The target is a SnoaL-like domain-containing protein from Streptococcus.

Target sequence: MTILEHYFYLSDLAVTDKRSLQKLCCLFKDDAIIEANDGHRYSGRREIDSFFTEFFSRNAETRHLYDIRELSDTVQQANWGVVCRRKNGAYIALTGTDIAEVEDGKISHLTITSNN

Starting antibody Fv, numbered sequentially along each chain (H: heavy, L: light; unprefixed residues are the target's): VH: QVQLQESGPGLVKPSETLSLTCTVSGGSSSVHSVSWVRQPPGKGLEWIGYIRYSGSKYYNPSLKSRLTISVDMSKSQFSLTLSSATAADTAVYYCARVDLRRRVFGFAYWGQGTLVTVSS VL: DIVMTQSPLSLPVTPGEPASISCRSSQSLQGSKDIYMLAWYLQKPGQSPQLLIYLGSNRLSGVPDRFSGSGSGTDFTLKISRVEAEDVGVYYCMQLLKRPPTFGQGTRLEIK

Predicted starting complex, target first:
């Protein structure tokens, strides 16, 4: 299972399971960077933990589909789609692309591009 | 547009340390990494190493023992030092970057290059 | 390291005629299905290299359509359908599949 496969698997579980949220955050290096679709950067352990905690706090359930490509020994790409049921009952569907740079078996940089 | 500009001393004596900076301008939070590439006069291109915005780095094994690459994010400056310089280190030095957000998997941006000569 | 070998090393061309440059790698440059981590650059006299083609066949925005890249596995080709005077310079292929990225030795394109 590639690191991005683990990422998406844990992302669906992390909505309701704090152990899965912790495991998801541990896929990242302590000094990793997440660059969100709007260009905001979340740098380091604390900001990455907050990023995922905030994202999952809005949802009651998520389900991802994805296609992962290993581009090089350090770069992976995922094309994904997700359906989210928000806590307010709304359903949201999103698609996008993640580019992950991997070092020492962990994500060192994640670039998230959303189509909406 | 993102612009890259190298600067350095031009002349370095053998056994001394070669030091260069690459200043990135016109960029935003989308700057992910900078690579260093060198070209001896009349010869081909050699990739030296890169550093990511996070500080994570990788050096070409051929230069690893002498090479240091660093970043100062407050100045948008990337630095390279190469210790124990020899005549073989005489080259034009470039900084270059890939645009991963646009998914351009090649060096889409290059500086103008700066010549460093290692000579007595 | 992946070794990149170009041929020819020198390529004199009459303006208006086609040109073809070969690049071979010591191992497959395939990352995922139909994805090849291979780029082509042109270095015009006195200038920095400029990216022409990435992923084997993707032309960078702004590059004239007379430039095309093709190939798979270990064998790649850059073609110029009709050479113009501004195409003079040294062409390099580069692999980005495995660190360290490596370049071919270059092909010098000249006008006859």
């Amino acid at each position: 299972m590639t690191i991005l496969e683990h990422y998406f698997y844990l992302s669906d579980l992390a909505v309701t399971d704090k152990r899965s949220l912790q495991k998801l955050c541990c896929l990242f290096k302590d000094d990793a960077i997440i660059e969100a679709n709007d260009g905001h950067r979340y740098s380091g352990r604390r900001e990455i933990d907050s990023f995922f905690t905030e994202f999952f706090s809005r949802n009651a359930e998520t389900r991802h589909l994805y296609d992962i490509r290993e581009l090089s020994d350090t770069v992976q790409q995922a094309n994904w789609g997700v359906v989210c049921r928000r806590k307010n009952g709304a359903y949201i569907a999103l698609t996008g692309t993640d580019i992950a740079e991997v070092e020492d078996g962990k994500i060192s940089h994640l670039t998230i591009t959303s189509n909406n | 547009q993102v612009q890259l500009q190298e600067s350095g001393p031009g002349l370095v004596k053998p056994s001394e340390t070669l030091s260069l900076t690459c200043t990135v301008s016109g960029g935003s939070s989308s700057v992910h990494s900078v690579s260093w590439v060198r070209q001896p006069p009349g010869k081909g291109l050699e990739w030296i190493g890169y550093i990511r915005y996070s500080g994570s780095k990788y050096y070409n094994p051929s230069l690893k023992s002498r090479l240091t690459i660093s970043v100062d994010m407050s100045k948008s400056q990337f630095s390279l030092t190469l210790s124990s310089a020899t005549a073989a280190d005489t080259a034009v030095y470039y900084c270059a970057r890939v645009d991963l957000r646009r998914r351009v998997f090649g060096f889409a941006y290059w500086g103008q290059g700066t010549l460093v000569t290692v000579s007595s | 390291d992946i070794v990149m070998t170009q041929s020819p090393l020198s390529l004199p061309v009459t303006p208006g005629e086609p040109a073809s440059i070969s690049c071979r790698s010591s191992q497959s440059l395939q990352g995922s299905k139909d994805i090849y981590m291979l780029a082509w650059y042109l270095q015009k006299p006195g200038q920095s290299p400029q990216l022409l083609i990435y992923l084997g066949s993707n032309r960078l925005s702004g590059v004239p359509d007379r430039f095309s890249g093709s190939g798979s596995g270990t064998d790649f080709t850059l073609k110029i359908s009709r050479v113009e005077a501004e195409d003079v310079g040294v062409y390099y292929c580069m692999q980005l599949l495995k660190r360290p990225p490596t370049f071919g030795q270059g092909t010098r394109l000249e006008i006859k």

All structures and binding effects here are computed estimates that await experimental confirmation.

In the starting design, H:Arg52 forms salt bridges with Glu101 and Glu103, H:Tyr53 contacts Ile33 and Arg41, and H:Arg103 rests against Thr97. How does a variant with H:p.Arg52His, H:p.Tyr53Val and H:p.Arg103Gln bind in comparison?

Result: It is predicted to bind more tightly and becomes the parent, the best design so far. H:His52 lies against Ile33 and hydrogen-bonds to His109, H:Val53 keeps the Ile33 contact, and H:Gln103 reaches Gln77 and Ile99. Compact, less charged side chains may suit this surface, though no single replacement can be credited.

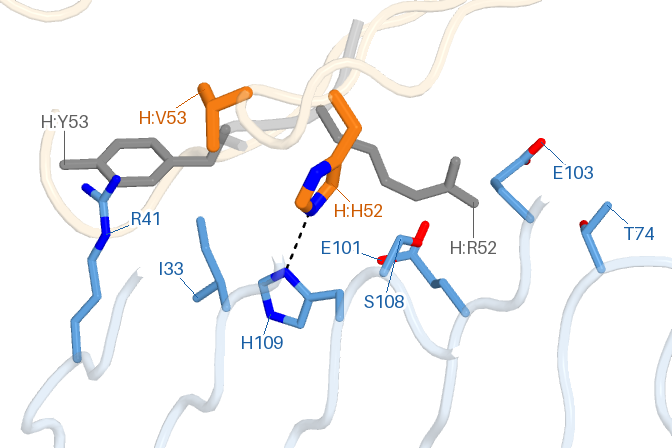
H:p.Arg52His and H:p.Tyr53Val near Ile33, Arg41, Glu101, Glu103 and His109, with old side chains gray, new ones orange and target residues blue. These views use one predicted model apiece and draw its polar contacts as dashes; a bond that most other predictions lack is treated as absent in the text.

H:Leu100 in CDR-H3 sits against Ile99 and Glu101, while L:Gly31 grazes Glu70 and Leu71, and L:Leu96 grazes Ser72. What is the expected binding outcome of H:p.Leu100Phe with L:p.Gly31Phe and L:p.Leu96Asn?

Result: Probably greatly diminished binding, so the parent stays. The variant has no reliable placement on the target, leaving no contacts to show which replacement is responsible.

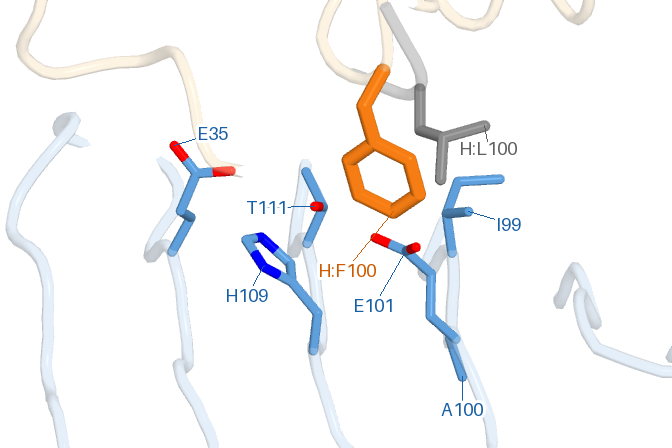
H:p.Leu100Phe overlaid on the parent's pose, near Ile99, Glu101, His109 and Thr111.

H:Val53 contacts Ile33, L:Gly31 skims Glu70 and Leu71, and L:Lys98 just reaches Asp73. Do H:p.Val53Glu, L:p.Gly31His and L:p.Lys98Asn together reduce affinity?

Result: Yes, predicted affinity falls sharply, and the parent stays. The binding arrangement is again uncertain. A charge beside hydrophobic Ile33 or added bulk at L:Gly31 could be costly, but neither is tested alone.

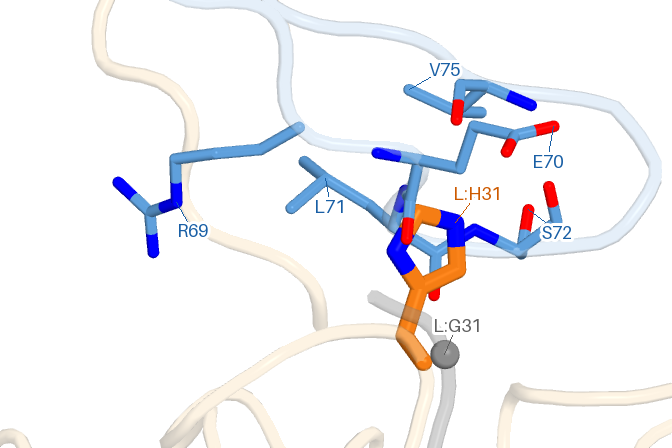
L:p.Gly31His overlaid on the parent's pose, near Arg69, Glu70 and Leu71.

H:Leu100 lies against the strand carrying Ile99 and Glu101. Is H:p.Leu100Tyr alone affinity-enhancing, affinity-reducing or affinity-neutral?

Result: Affinity-enhancing in the model, making this the new parent. H:Tyr100 keeps both contacts and adds Val75, while L:Lys98 gains a salt bridge with Asp73. The broad ring probably covers this partly hydrophobic patch better.

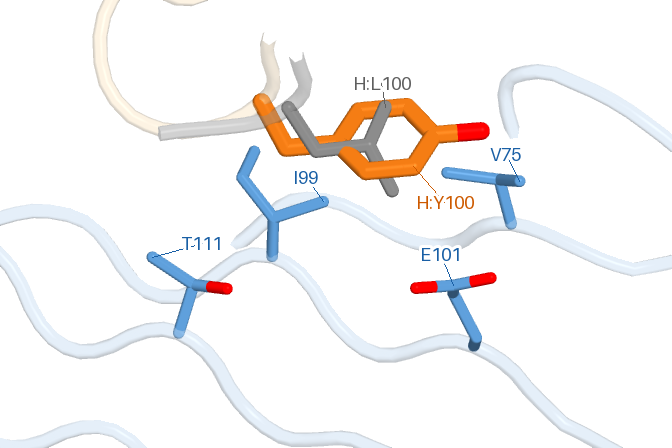
H:p.Leu100Tyr near Val75, Ile99, Glu101 and Thr111.

H:Ser29 brushes Glu35, L:Met37 contacts Leu71 and Ser72, and L:Arg99 rests on Thr74 while pairing with Glu103. Is binding preserved, improved or reduced following H:p.Ser29His, L:p.Met37Ile and L:p.Arg99Tyr?

Result: Greatly reduced, by prediction, so the parent stays. H:His29 only skims Glu35 and Gly39, L:Ile37 keeps Leu71 but loses Ser72, and L:Tyr99 keeps Thr74 without the salt bridge. Losing that charge pair is a plausible contributor.

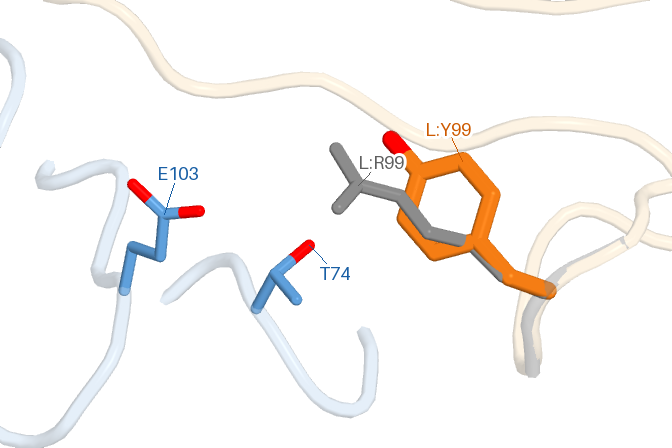
L:p.Arg99Tyr near Thr74 and Glu103.

H:Tyr100 spans Val75, Ile99 and Glu101. In which direction, if any, does H:p.Tyr100Val move binding?

Result: Downward: predicted binding deteriorates, and tyrosine stays. H:Val100 touches Ile99 and Thr111 but loses Val75 and Glu101, and the L:Lys98 salt bridge disappears. Valine seems too short to span the patch.

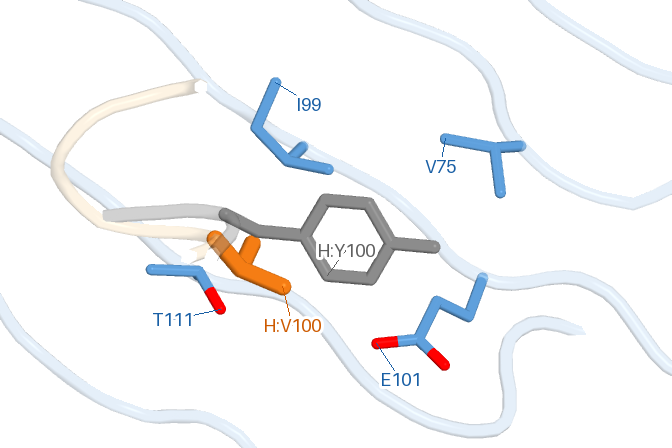
H:p.Tyr100Val near Val75, Ile99, Glu101 and Thr111.

H:Ser56 lightly brushes Lys29, Glu103 and Ser108. In CDR-L3, L:Lys98 pairs with Asp73, and L:Arg99 pairs with Glu103 and contacts Thr74. How does a variant with H:p.Ser56Thr, L:p.Lys98Tyr and L:p.Arg99Thr bind compared with the parent?

Result: It is predicted to bind more weakly and is set aside. H:Thr56 hydrogen-bonds to Lys29 and Glu103, L:Tyr98 leans on Asp73, and L:Thr99 hydrogen-bonds to Asp73. These neutral contacts may not make up for the lost salt bridges.

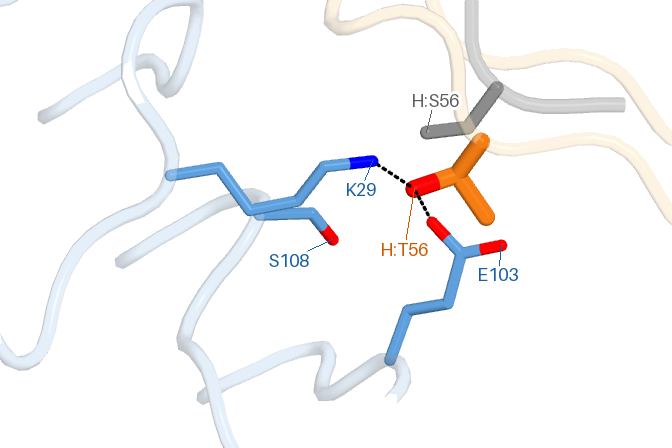
H:p.Ser56Thr near Lys29, Glu103 and Ser108.

H:Ser29 in CDR-H1 makes only glancing contact with Glu35. What is the expected binding outcome of H:p.Ser29Gly?

Result: Probably about unchanged binding, and the parent is retained. H:Gly29 hydrogen-bonds to Arg41 through its backbone. The serine side chain apparently contributes little.

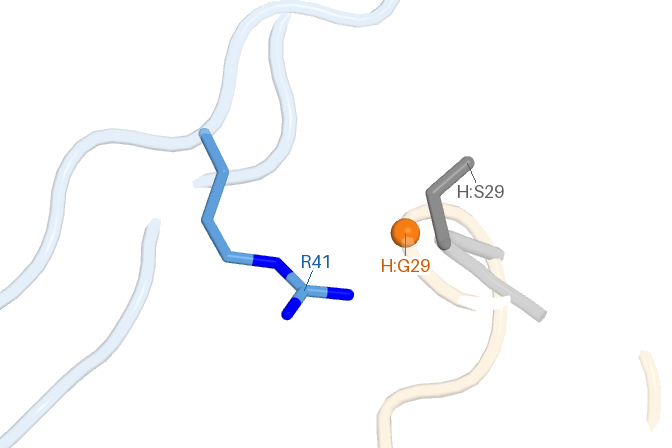
H:p.Ser29Gly near Arg41.

The ring of H:Tyr100 covers Val75, Ile99 and Glu101. Does H:p.Tyr100His reduce affinity?

Result: No, predicted affinity seems roughly steady, and tyrosine stays. H:His100 touches the same residues, suggesting that a smaller polar aromatic ring can do the same job.

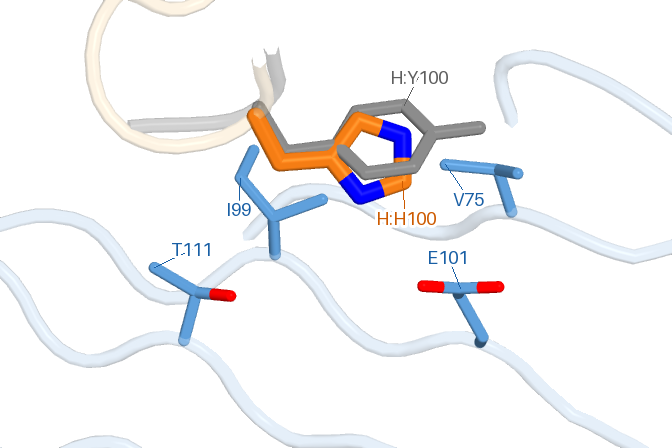
H:p.Tyr100His near Val75, Ile99, Glu101 and Thr111.

H:Phe105 in CDR-H3 contacts Leu71 and Ile99. Is H:p.Phe105Val affinity-enhancing, affinity-reducing or affinity-neutral?

Result: Predicted to be affinity-enhancing, giving a new parent. H:Val105 keeps only Leu71, and H:Gln103 loses its bond to Gln77. H:Tyr100, however, trades Val75 for His109 and Thr111 and gains a hydrogen bond to Glu101. Removing bulk may let the loop seat its tyrosine better.

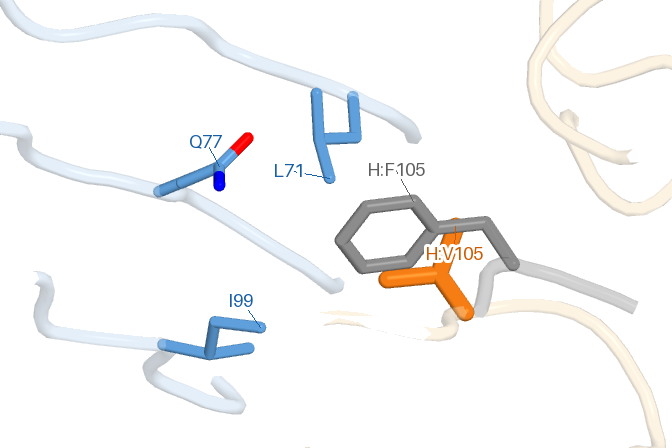
H:p.Phe105Val near Leu71, Gln77 and Ile99.

L:Lys98 forms a salt bridge with Asp73 in a target loop. Is binding preserved, improved or reduced following L:p.Lys98Asn alone?

Result: Reduced in the model, so lysine stays. L:Asn98 scarcely reaches Asp73, and neighbouring L:Leu97 loses its backbone hydrogen bond to that residue. The long, positive side chain probably helps hold CDR-L3 against the acidic loop.

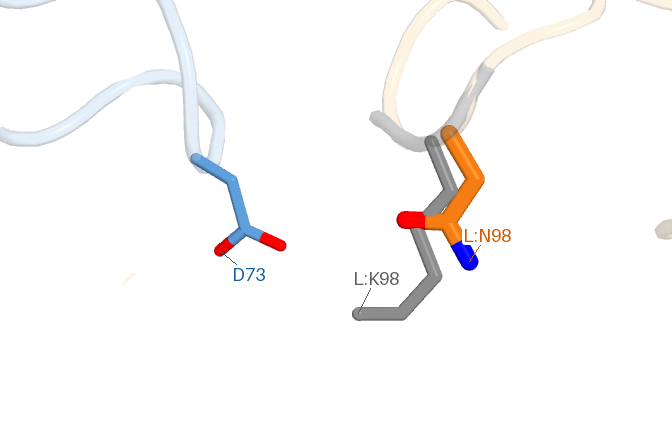
L:p.Lys98Asn near Asp73.

H:Ser56 in CDR-H2 just grazes Glu103. In which direction, if any, does H:p.Ser56Gly move binding?

Result: No clear change is predicted, and the parent is retained. H:Gly56 makes no consistent contact with the target, so the serine's light touch appears dispensable.

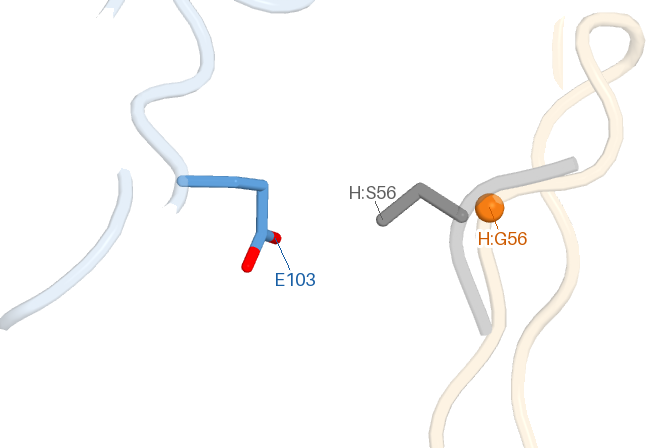
H:p.Ser56Gly near Glu103.

H:Tyr100 now lies against Ile99, Glu101, His109 and Thr111, with a hydrogen bond to Glu101. How does the H:p.Tyr100Ser variant bind compared with the parent?

Result: It is predicted to bind far more weakly and is set aside. The model cannot place it reliably. Serine offers a hydroxyl but presumably lacks the reach and surface of the ring.

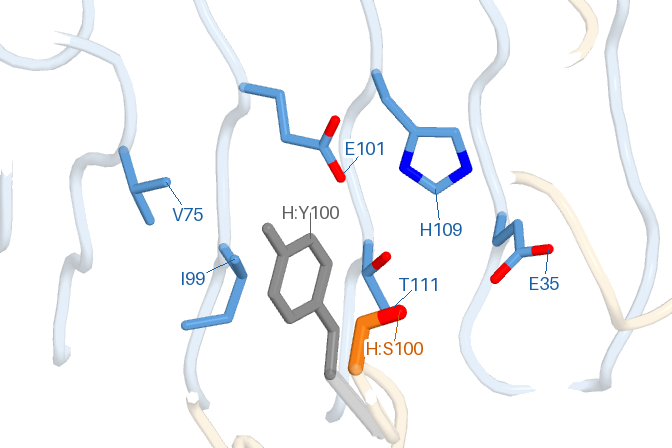
H:p.Tyr100Ser near Ile99, Glu101, His109 and Thr111.

With H:Tyr100 making those same contacts, what is the expected binding outcome of H:p.Tyr100Leu, which restores the starting residue?

Result: Probably greatly diminished binding, so tyrosine stays. H:Leu100 keeps Ile99 and Glu101 but loses His109, Thr111 and the hydrogen bond, while H:His52 leaves Ile33. Hydrophobic bulk alone seems a poor substitute for a polar ring.

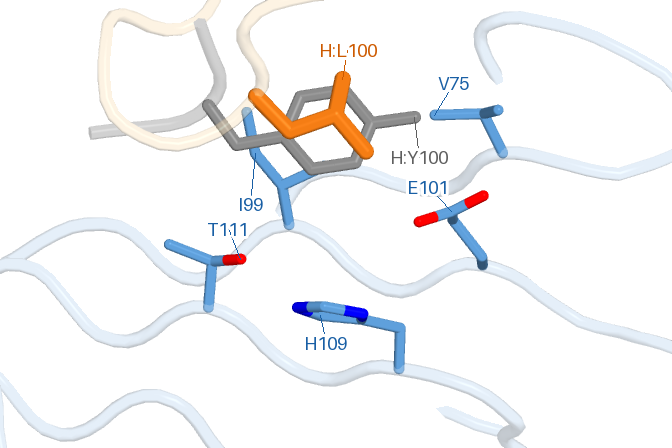
H:p.Tyr100Leu near Ile99, Glu101, His109 and Thr111.

H:His52 in CDR-H2 rests against Ile33 and His109 and hydrogen-bonds to the latter. Does H:p.His52Thr reduce affinity?

Result: Yes, predicted affinity seems to decrease, and histidine stays. H:Thr52 merely brushes Glu101, H:Tyr50 loses its bond to Glu101, and H:Tyr100 loses His109. The imidazole probably both bridges Ile33 and His109 and steadies its neighbours.

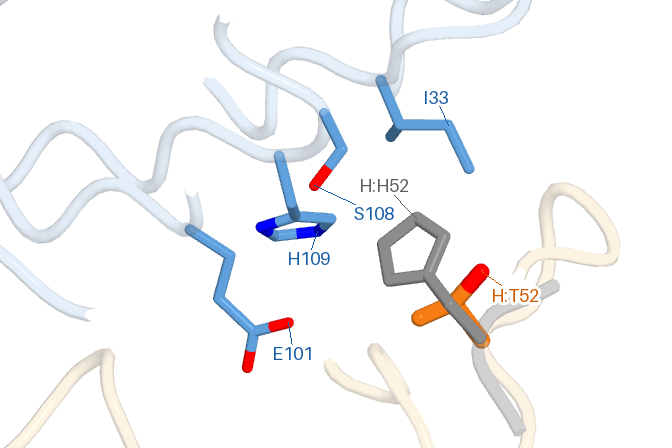
H:p.His52Thr near Ile33, Glu101 and His109.

The best design overall carries H:p.Arg52His, H:p.Tyr53Val, H:p.Leu100Tyr, H:p.Arg103Gln and H:p.Phe105Val. It is predicted to bind far better than the starting design, with a confidently modelled interface.

Final sequence: VH: QVQLQESGPGLVKPSETLSLTCTVSGGSSSVHSVSWVRQPPGKGLEWIGYIHVSGSKYYNPSLKSRLTISVDMSKSQFSLTLSSATAADTAVYYCARVDYRRQVVGFAYWGQGTLVTVSS VL: DIVMTQSPLSLPVTPGEPASISCRSSQSLQGSKDIYMLAWYLQKPGQSPQLLIYLGSNRLSGVPDRFSGSGSGTDFTLKISRVEAEDVGVYYCMQLLKRPPTFGQGTRLEIK

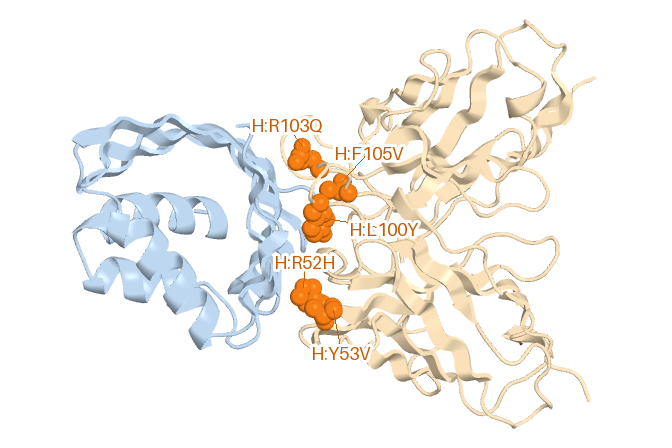
The final complex, with the target pale blue, the binder pale orange and side chains that differ from the start as orange spheres.

On the target's strands, the predictions favor a polar aromatic ring at H:100, with tyrosine covering Ile99, Glu101, His109 and Thr111; histidine matches it in an earlier parent. They also favor histidine at H:52 against Ile33 and His109, and a compact valine at H:105 against Leu71. H:Val53 on Ile33 and H:Gln103 on Thr97 and Ile99 fit this arrangement, although their individual value is unknown.

At the loop around Asp73, the predictions favor lysine at L:98 and, less certainly, arginine at L:99 reaching across to Glu103. H:Arg101, bonded to Ala36, Ile112 and Thr113, and L:Ser32 and L:Ile35, along Arg69 to Leu71, also carry the modelled interface but are never varied. H:29 and H:56 tolerate glycine.

The predictions argue against small or aliphatic residues at H:100, threonine at H:52 and removal of the positive charges in CDR-L3. Bulky residues at L:31 are also suspect, though they appear only alongside other replacements.